Engineer: What stands out in this site is a methionine: a flexible, greasy side chain in a target loop, with valines and a proline close by and charged residues further out. The target is the Tobe domain protein from a Saprospiraceae bacterium, and the binder is a 63-residue minibinder.

Target sequence: MNKLNATIVDYQQEDHLLQVRVSLAHTIWHVLLIDSASARKLLEPGREVHVLFKESAIALSKDEHIEMGIQNKLTCKTRQVNRGELLCQIILEQESHAITAIVPTAMVDAFMIVPGQRLTAWIRANELILES
Starting binder sequence: GKKVNEDEFSDRVDIILKKMVAAKKAGDVKRFKKAHEEMAQLVKDNGMSDEDLAQILELVKNV

Structure prediction before any mutation:
């Protein structure tokens, strides 16, 4: 489970959904939540929160400029590739932040992913969890 | 050696890595040796470790 520090910016409501903007890694990320009293308690502007997401929820690209239908992105340096037979664990770094992605070994081989490369991580708004 | 910025480093790693893989698949030992030396020098000049080079070579062996 990845865990990053973020700050609540604001939110909008439509139907039973809350679309939350958070400040994270010098950019704005989007979090999609089901509307509830407990969710709304986290959404005070300026409140410090954690953003959590599974290592398997990360899509990777080598090109940060592709037209991707995923709004949250972070361009990182590949620090380490822990190779398994079916899966690789990739350690990505951006400034002081570290993100771990789990991807198929076949993808690592096809894209020739090695340490030192620039990679862009993409995470869907509905795959994020907010926590105090 | 010549130190480069992170974006240029990433691009150079990609180029040399493709040369290594192509030489391996062609069975061209001389070209592979040259590309390997280019990679090792780039890694050294830019402060990456021997372990990072080993991971690059591990990929080349598996593709």
């Amino acid at each position: 489970m990845n865990k990053l520090n973020a700050t609540i910016v604001d939110y909008q409501q439509e139907d039973h959904l809350l679309q939350v903007r958070v400040s994270l890694a010098h950019t704005i990320w989007h979090v999609l939540l089901i509307d509830s009293a407990s969710a709304r308690k986290l959404l005070e502007p300026g409140r410090e929160v954690h953003v959590l997401f599974k290592e398997s929820a990360i899509a990777l690209s080598k090109d940060e400029h592709i037209e991707m239908g995923i709004q949250n992105k972070l361009t990182c340096k590949t620090r380490q590739v822990n190779r398994g037979e079916l899966l690789c664990q990739i350690i990505l770094e951006q400034e002081s932040h570290a993100i771990t992605a789990i991807v198929p070994t076949a993808m690592v081989d096809a894209f020739m992913i090695v340490p030192g490369q620039r990679l862009t991580a993409w995470i869907r708004a509905n795959e994020l969890i907010l926590e105090s | 050696g010549k130190k480069v910025n992170e974006d240029e480093f990433s691009d150079r790693v990609d180029i040399i890595l493709k040369k290594m893989v192509a030489a391996k698949k062609a069975g061209d030992v001389k070209r592979f040796k040259k590309a390997h030396e280019e990679m090792a020098q780039l890694v050294k000049d830019n402060g990456m470790s021997d372990e990072d080079l080993a991971q690059i070579l591990e990929l080349v062996k598996n593709v």

Analyst: That methionine is the target's Met112. The binder's Leu17, Lys18 and Val21 on helix 1 and Leu59 on helix 3 lie against it. Around it, the target offers Val114, Pro115 and Gly116, then Lys77, Arg79, Arg83 and Arg118. The structures and the binding outcomes here are all computational estimates from predicted interfaces; none has been measured.

Engineer: The starting design is the first incumbent. Its Val13, on helix 1, only grazes the target's Val114 and Gln117. Suppose Val13Ile were present. Would this binder become a poorer binder of the target?

Analyst: No, a better one, by prediction. Ile13 now rests against the target's Gly116, although the binder's Asp11 loses its salt bridge with Arg118. The likely reason is the slightly larger greasy side chain, which reaches a surface valine did not. Val13Ile is carried forward in the new incumbent.

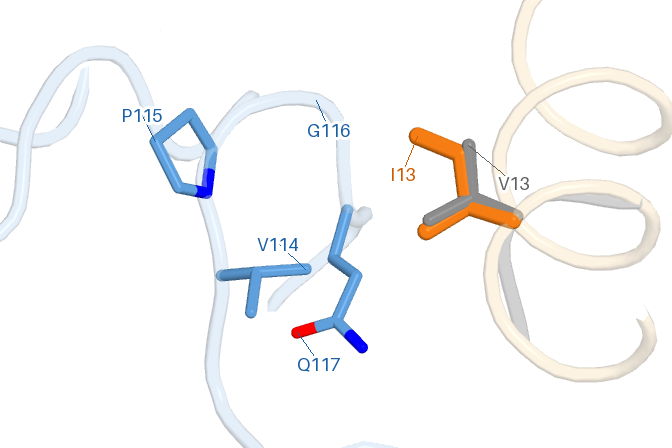
Val13Ile in close-up, old side chain gray, new one orange, with the target's Val114, Pro115, Gly116 and Gln117 in blue. Throughout, dashed lines are the polar contacts of just the one model drawn; the text goes by what most predictions agree on, which may be fewer bonds.

Engineer: The next mutant combines Leu17Asn, Lys18Tyr and Gln55Glu. Leu17 packs against Met112 and Val114, and Lys18 against Met112. On helix 3, Gln55 hydrogen-bonds to the backbone of Val81 and lies on Pro115. Is the predicted binding of the binder to the target lower or higher after these mutations?

Analyst: Lower, by a large margin. The model no longer places the binder reliably, so no new contacts can be read. Putting a polar Asn where Leu met greasy residues may contribute, but the three mutations came together and the blame can't be divided here. The incumbent stays.

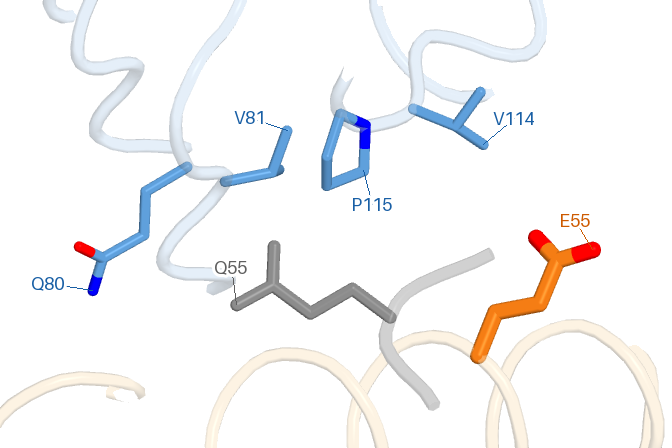
Gln55Glu in close-up, with the target's Gln80, Val81, Val114 and Pro115.

Engineer: Now Val21Tyr, Asp52Trp and Gln55His together. Val21 brushes Met112, Asp52 on helix 3 packs against Pro115, and Gln55 has the contacts just described. Is the combined effect on predicted affinity positive, negative, or null?

Analyst: Negative, and strongly so. Again the prediction settles on no dependable arrangement. All three mutations bring in a ring, two of them much bulkier than the original side chain, so crowding is a fair guess, but no single one can be blamed. The incumbent is unchanged.

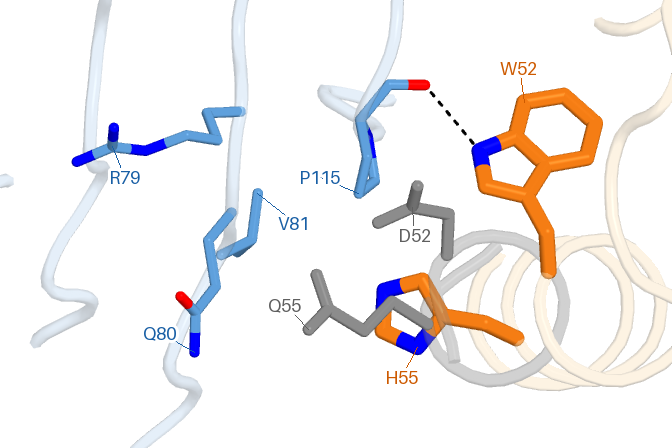
Gln55His and Asp52Trp in close-up, with the target's Arg79, Gln80, Val81 and Pro115.

Engineer: Met48 sits in the binder's loop before helix 3 and covers the target's Pro115 and Gly116. Predict the direction in which Met48Gly shifts affinity for the target.

Analyst: Downward; affinity likely drops, and by a lot. Gly48 keeps no lasting contact with the target. Asp52 also comes away from Pro115, and Glu58 from Arg83. Glycine has no side chain to cover the proline, which probably explains much of the loss. The incumbent holds.

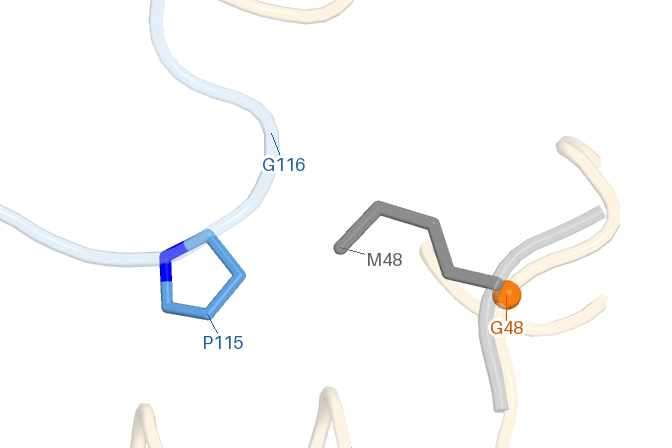
Met48Gly in close-up, with the target's Pro115 and Gly116.

Engineer: Back to Leu17 on helix 1, against Met112 and Val114, this time alone. How should the Leu17Phe variant be ranked against the incumbent in predicted binding?

Analyst: Far below it. The modelled complex loses its definition, so Phe17 can't be assigned any contacts. Phenylalanine is still greasy, so the problem is more likely its larger, flat ring in a space that suits leucine. The incumbent remains.

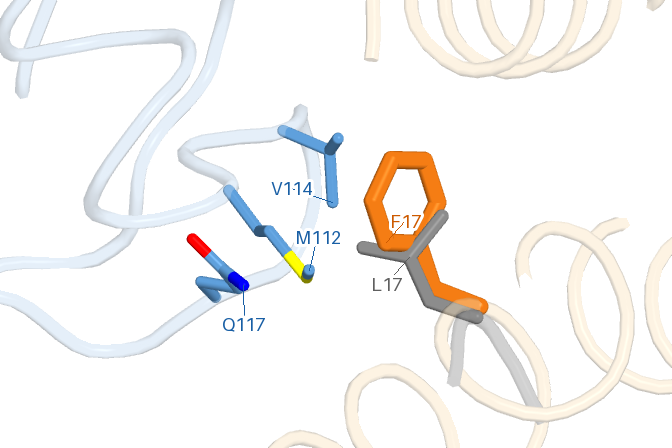
Leu17Phe in close-up, with the target's Met112, Val114 and Gln117.

Engineer: The next mutant carries Glu6Thr, Lys18Met and Glu58Ser. Glu6 just reaches Lys77, Lys18 packs against Met112, and Glu58 on helix 3 lies along Arg83. Does this variant gain or lose predicted affinity compared with the incumbent?

Analyst: It loses affinity, heavily. Thr6 and Ser58 hold no stable contact with the target, and Met18 touches Met112 only lightly. Asp7 does gain packing against Arg118. Two acidic residues near basic target residues are gone, which may matter, but the mutations can't be separated. The incumbent stands.

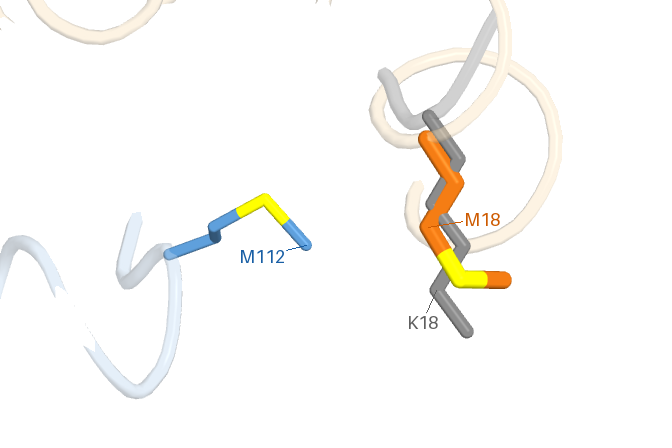
Lys18Met in close-up, with the target's Met112.

Engineer: Position 13 again, where Ile13 now packs against Gly116. Suppose Ile13Asn were present. Would this binder become a poorer binder of the target?

Analyst: Yes, a much poorer one, as modelled. No trustworthy placement emerges, so any contacts of Asn13 are unknown. Asparagine swaps a greasy side chain for a polar one, and that is the probable cost. The incumbent keeps Ile13.

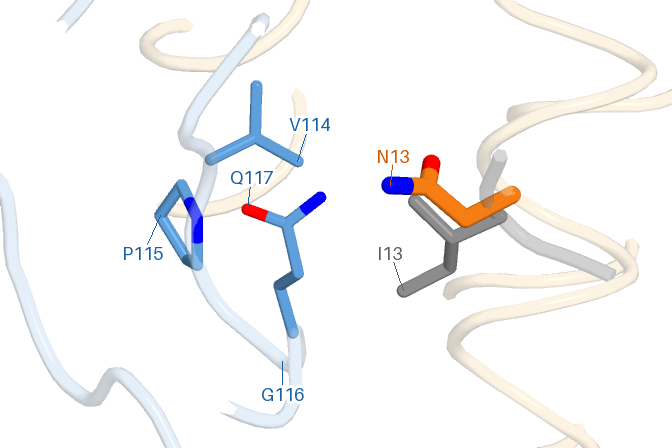
Ile13Asn in close-up, with the target's Val114, Pro115, Gly116 and Gln117.

Engineer: Ile56 on helix 3 packs against Val114. Is the predicted binding lower or higher after Ile56Trp?

Analyst: Lower, plainly though not drastically. Trp56 still packs against Val114 and adds a hydrogen bond to the backbone of Pro115, while Ile13 gains packing on Gln117. But Met48 loses its hold on Pro115. Tryptophan's bulk may disturb that neighbouring contact; the contacts alone don't fully explain the drop. The incumbent is kept.

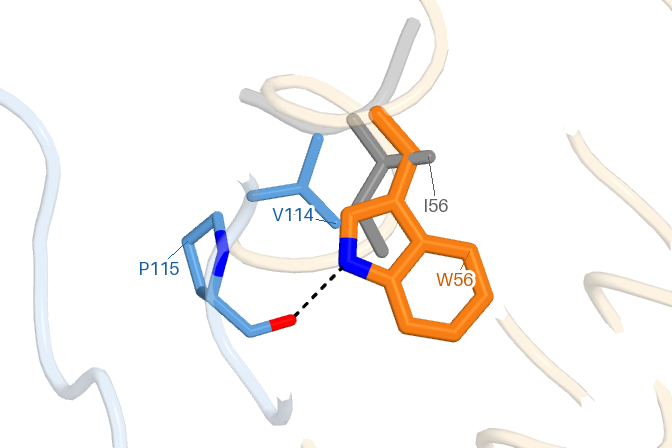
Ile56Trp in close-up, with the target's Val114 and Pro115.

Engineer: Ser10 on helix 1 packs against Gln117 and Arg118 and hydrogen-bonds to the backbone of Arg118. Is the effect of Ser10Trp on predicted affinity positive, negative, or null?

Analyst: Negative, with a large drop. The model can't settle where the binder sits, so Trp10 has no contacts to report. A small side chain has become a very large one, and there is probably no room for it. The incumbent is retained.

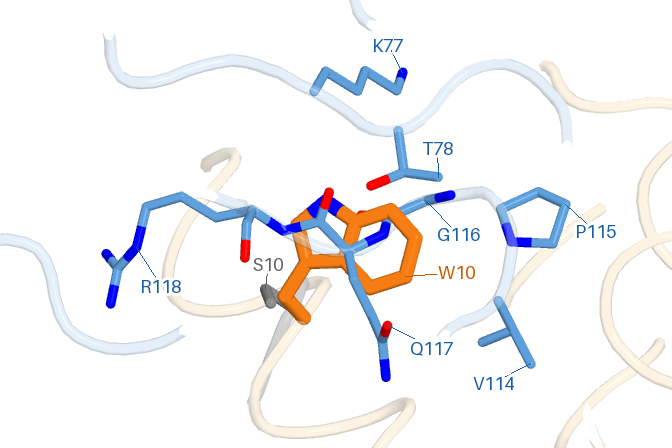
Ser10Trp laid onto the earlier design's pose, with the target's Lys77, Thr78, Val114, Pro115, Gly116, Gln117 and Arg118.

Engineer: Gln55Glu now comes by itself. Gln55 still hydrogen-bonds to the backbone of Val81 and packs against Pro115. Predict the direction in which this mutation shifts affinity for the target.

Analyst: Downward; affinity likely drops, and steeply. The predicted pose is again unreliable. Glu is almost the same size as Gln, so the likely culprit is the change from a neutral amide to a negative charge. It also shows that this mutation alone could account for a large loss in the earlier triple mutant, though the other two aren't cleared. No change to the incumbent.

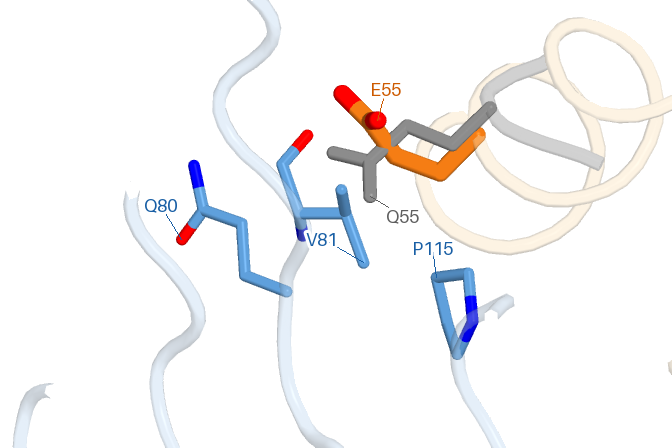
Gln55Glu laid onto the earlier design's pose, with the target's Gln80, Val81 and Pro115.

Engineer: Next, Glu6Asp, Asp7Lys and Leu59Lys together. Glu6 barely meets Lys77, and Asp7 forms a salt bridge with Arg118. Leu59 on helix 3 packs against Val108, Asp109, Met112 and Val114. How should this variant be ranked against the incumbent?

Analyst: Far below it, by prediction. No firm pose is found. Lys7 would put a positive charge near Arg118, and Lys59 would put one among greasy residues; either could hurt, but this mutant can't say which does. The incumbent carries on.

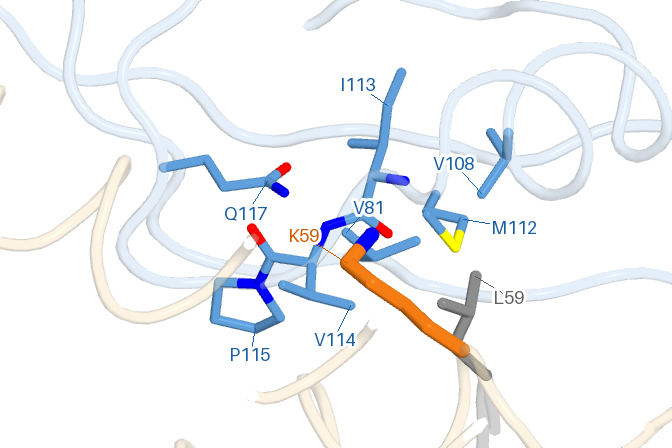
Leu59Lys laid onto the earlier design's pose, with the target's Val81, Val108, Met112, Ile113, Val114, Pro115 and Gln117.

Engineer: Gln55 once more, with its Val81 backbone hydrogen bond and Pro115 packing. Does Gln55Arg gain or lose predicted affinity compared with the incumbent?

Analyst: It loses affinity, and the loss is large. The binder's position becomes uncertain, so contacts for Arg55 can't be given. Arginine is longer and positively charged; since the negative Glu fares badly too, a neutral side chain of glutamine's size seems to suit this spot. Gln55 stays in the incumbent.

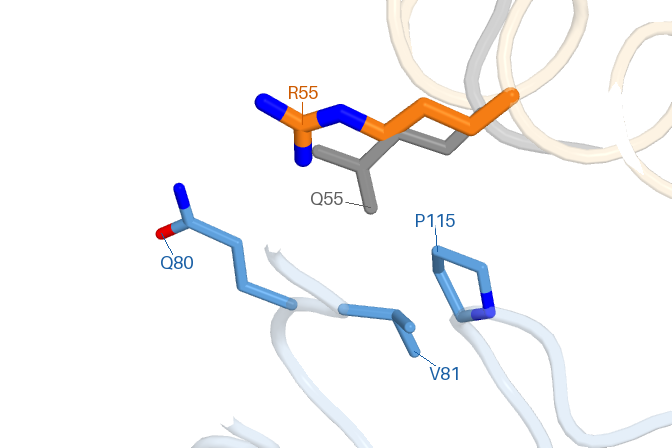
Gln55Arg in close-up, with the target's Gln80, Val81 and Pro115.

Engineer: Ile13 lies on Gly116. Suppose Ile13Phe were present. Would this binder become a poorer binder of the target?

Analyst: Yes, far poorer in the prediction, with no clear pose for Phe13. Phenylalanine is greasy like isoleucine, so size is the likelier problem: the extra bulk that helps from Val to Ile seems to go too far here. The incumbent is untouched.

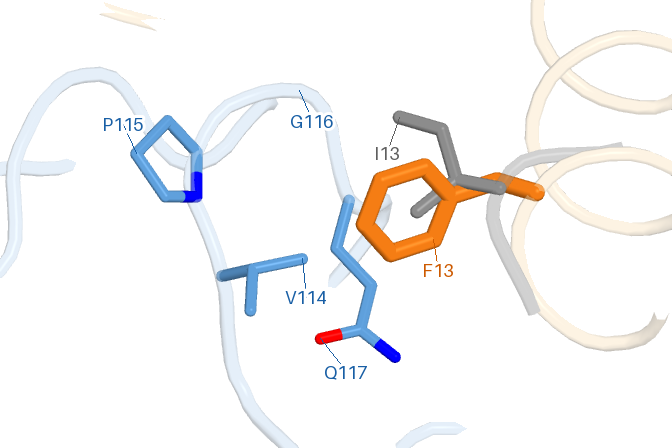
Ile13Phe in close-up, with the target's Val114, Pro115, Gly116 and Gln117.

Engineer: Asp7, near the start of helix 1, has its salt bridge with Arg118. Is the predicted binding lower or higher after Asp7Asn?

Analyst: Neither; essentially the same. Asn7 replaces the salt bridge with a hydrogen bond to Arg118. Keeping a polar partner for the arginine probably makes up for the lost charge. With no predicted gain, the incumbent keeps Asp7.

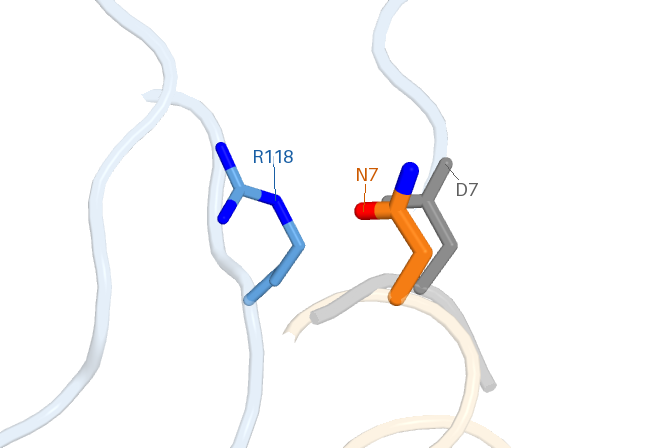
Asp7Asn in close-up, with the target's Arg118.

Engineer: The next mutant has Glu6Asp, Ala22Ser and Asp52Gln. Glu6 scarcely touches Lys77, Ala22 on helix 1 has no stable target contact, and Asp52 packs against Pro115. Is the combined effect on predicted affinity positive, negative, or null?

Analyst: Positive, a plain improvement. Asp6 forms a salt bridge with Lys77. Gln52 stays on Pro115 and hydrogen-bonds to the backbone of Arg79. Ser22 still has no stable contact. Nearby, Gln55 adds packing on Gln80 and a hydrogen bond to Asn82, while Ile13 loses its packing on Gly116 and Asp14 its salt bridge with Lys62. The new polar contacts plausibly outweigh those losses, but the credit is shared. All three mutations join Val13Ile in the new incumbent.

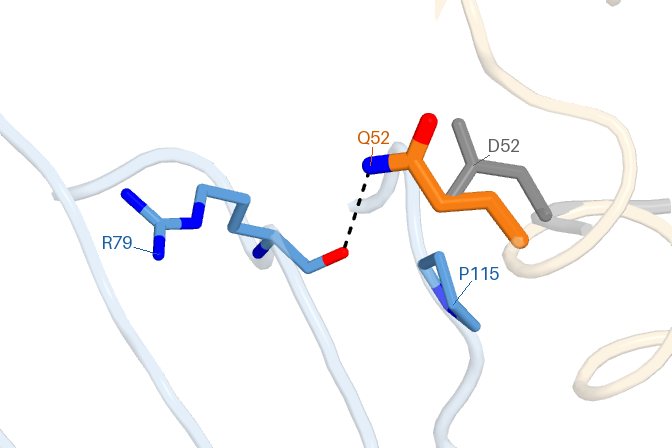
Asp52Gln in close-up, with the target's Arg79 and Pro115.

Engineer: Val63, at the binder's end, packs against Asp109. Predict the direction in which Val63Trp shifts affinity for the target.

Analyst: Downward; affinity likely drops, moderately. Trp63 hydrogen-bonds to Asp109 and packs on it, Met112 and Val114. Ile13 regains Gly116, Asp14 regains its salt bridge with Lys62, and Ile56 reaches Pro115. Against that, Asp6 loses its salt bridge with Lys77, Gln55 its hydrogen bond to Asn82, and Glu58 its packing on Arg83. Those losses may outweigh the gains, but the contacts don't settle it. The incumbent remains.

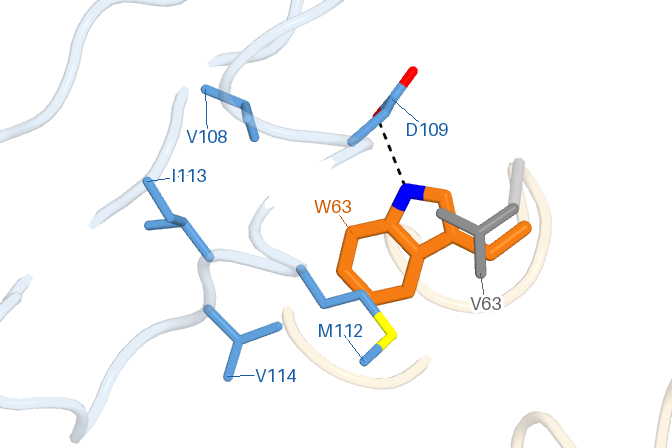
Val63Trp in close-up, with the target's Val108, Asp109, Met112, Ile113 and Val114.

Engineer: Now Asp6Phe, Phe9Gln and Ile13Lys, all on helix 1. Asp6 holds Lys77 by a salt bridge, Phe9 packs against Lys77 and Gly116, and Ile13 lightly touches Val114, Pro115 and Gln117. How should this variant be ranked against the incumbent?

Analyst: Far below it, as computed. The complex can't be placed with any assurance. The mutant gives up a charge pairing and two greasy side chains at once, a likely joint cause that can't be split. The incumbent stays as it is.

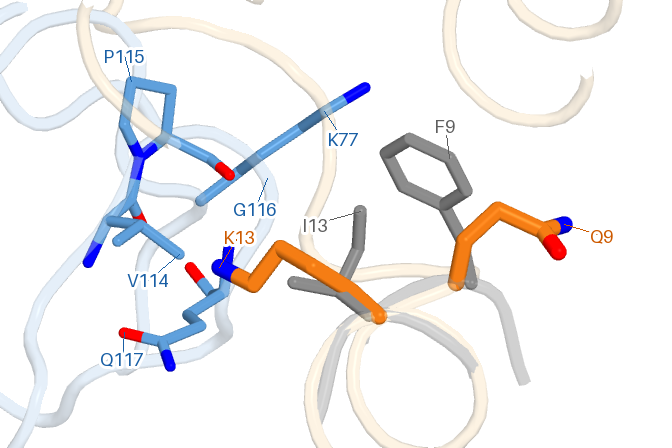
Ile13Lys and Phe9Gln laid onto the earlier design's pose, with the target's Lys77, Val114, Pro115, Gly116 and Gln117.

Engineer: Asp7 again, still in its salt bridge with Arg118. Does Asp7Thr gain or lose predicted affinity compared with the incumbent?

Analyst: It loses affinity, by a large amount. Thr7 does hydrogen-bond to Arg118, but the whole pose shifts, and Gln55 loses its packing on Gln80 and its hydrogen bond to Asn82. Asn7 also lacks the charge and was predicted neutral, though in the earlier incumbent, so lost charge alone is a weak explanation. Why Thr does so much worse is unclear. The incumbent keeps Asp7.

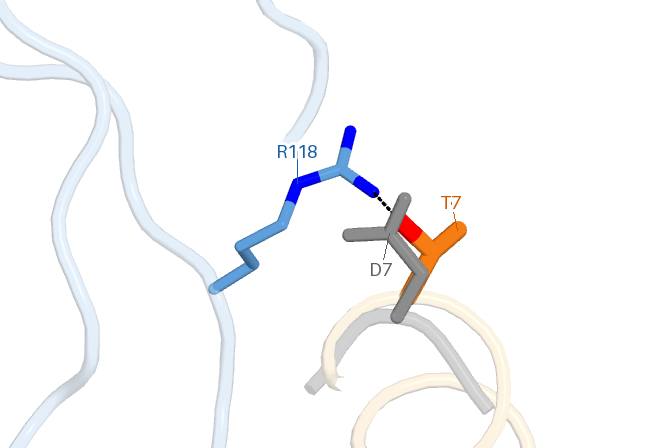
Asp7Thr in close-up, with the target's Arg118.

Engineer: Which design stands as the best overall?

Analyst: The one carrying Glu6Asp, Val13Ile, Ala22Ser and Asp52Gln. It is predicted to bind far better than the starting design.

Final binder sequence: GKKVNDDEFSDRIDIILKKMVSAKKAGDVKRFKKAHEEMAQLVKDNGMSDEQLAQILELVKNV

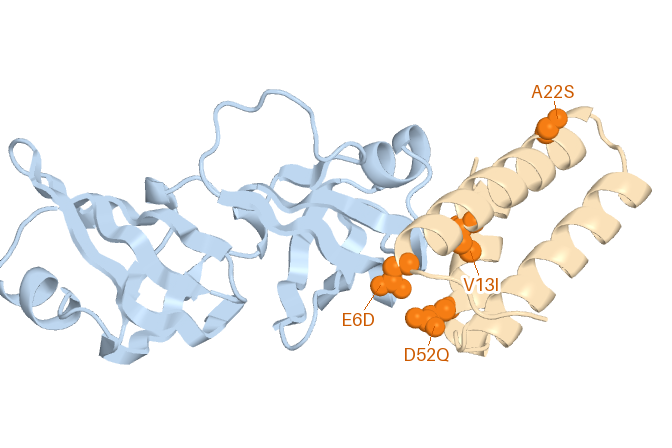
The whole final complex, target pale blue and binder pale orange, with the side chains that differ from the start shown as orange spheres.

Engineer: What does this target want from a binder, then?

Analyst: The predictions favor a greasy centre of measured size. Leu17 suits Met112 and Val114 better than Phe does. Position 13 favors Ile over Val, Asn or Phe. Met48 should stay to cover Pro115 and Gly116, and Ile56 is preferred to Trp against Val114. Leu59 sits in the same greasy patch, but its Lys replacement was only tried alongside others.

Around that centre, polar residues need to match closely. Gln55 is the strictest: Glu and Arg each fail alone, and His fails in company. Ser10 should stay small beside Arg118. Asp7 suits Arg118, with Asn a possible stand-in and Thr a poor one. Asp6 facing Lys77 and Gln52 facing Arg79 and Pro115 look favorable, but they arrived together, so their separate worth is unknown.

What the predictions warn against is bulk at positions 10, 13, 17, 56 and 63, charge at position 55, and an empty space at position 48. They also caution against judging a mutation by its own new contacts: Trp56 and Trp63 both gain some, and both mutants are still predicted to bind less well.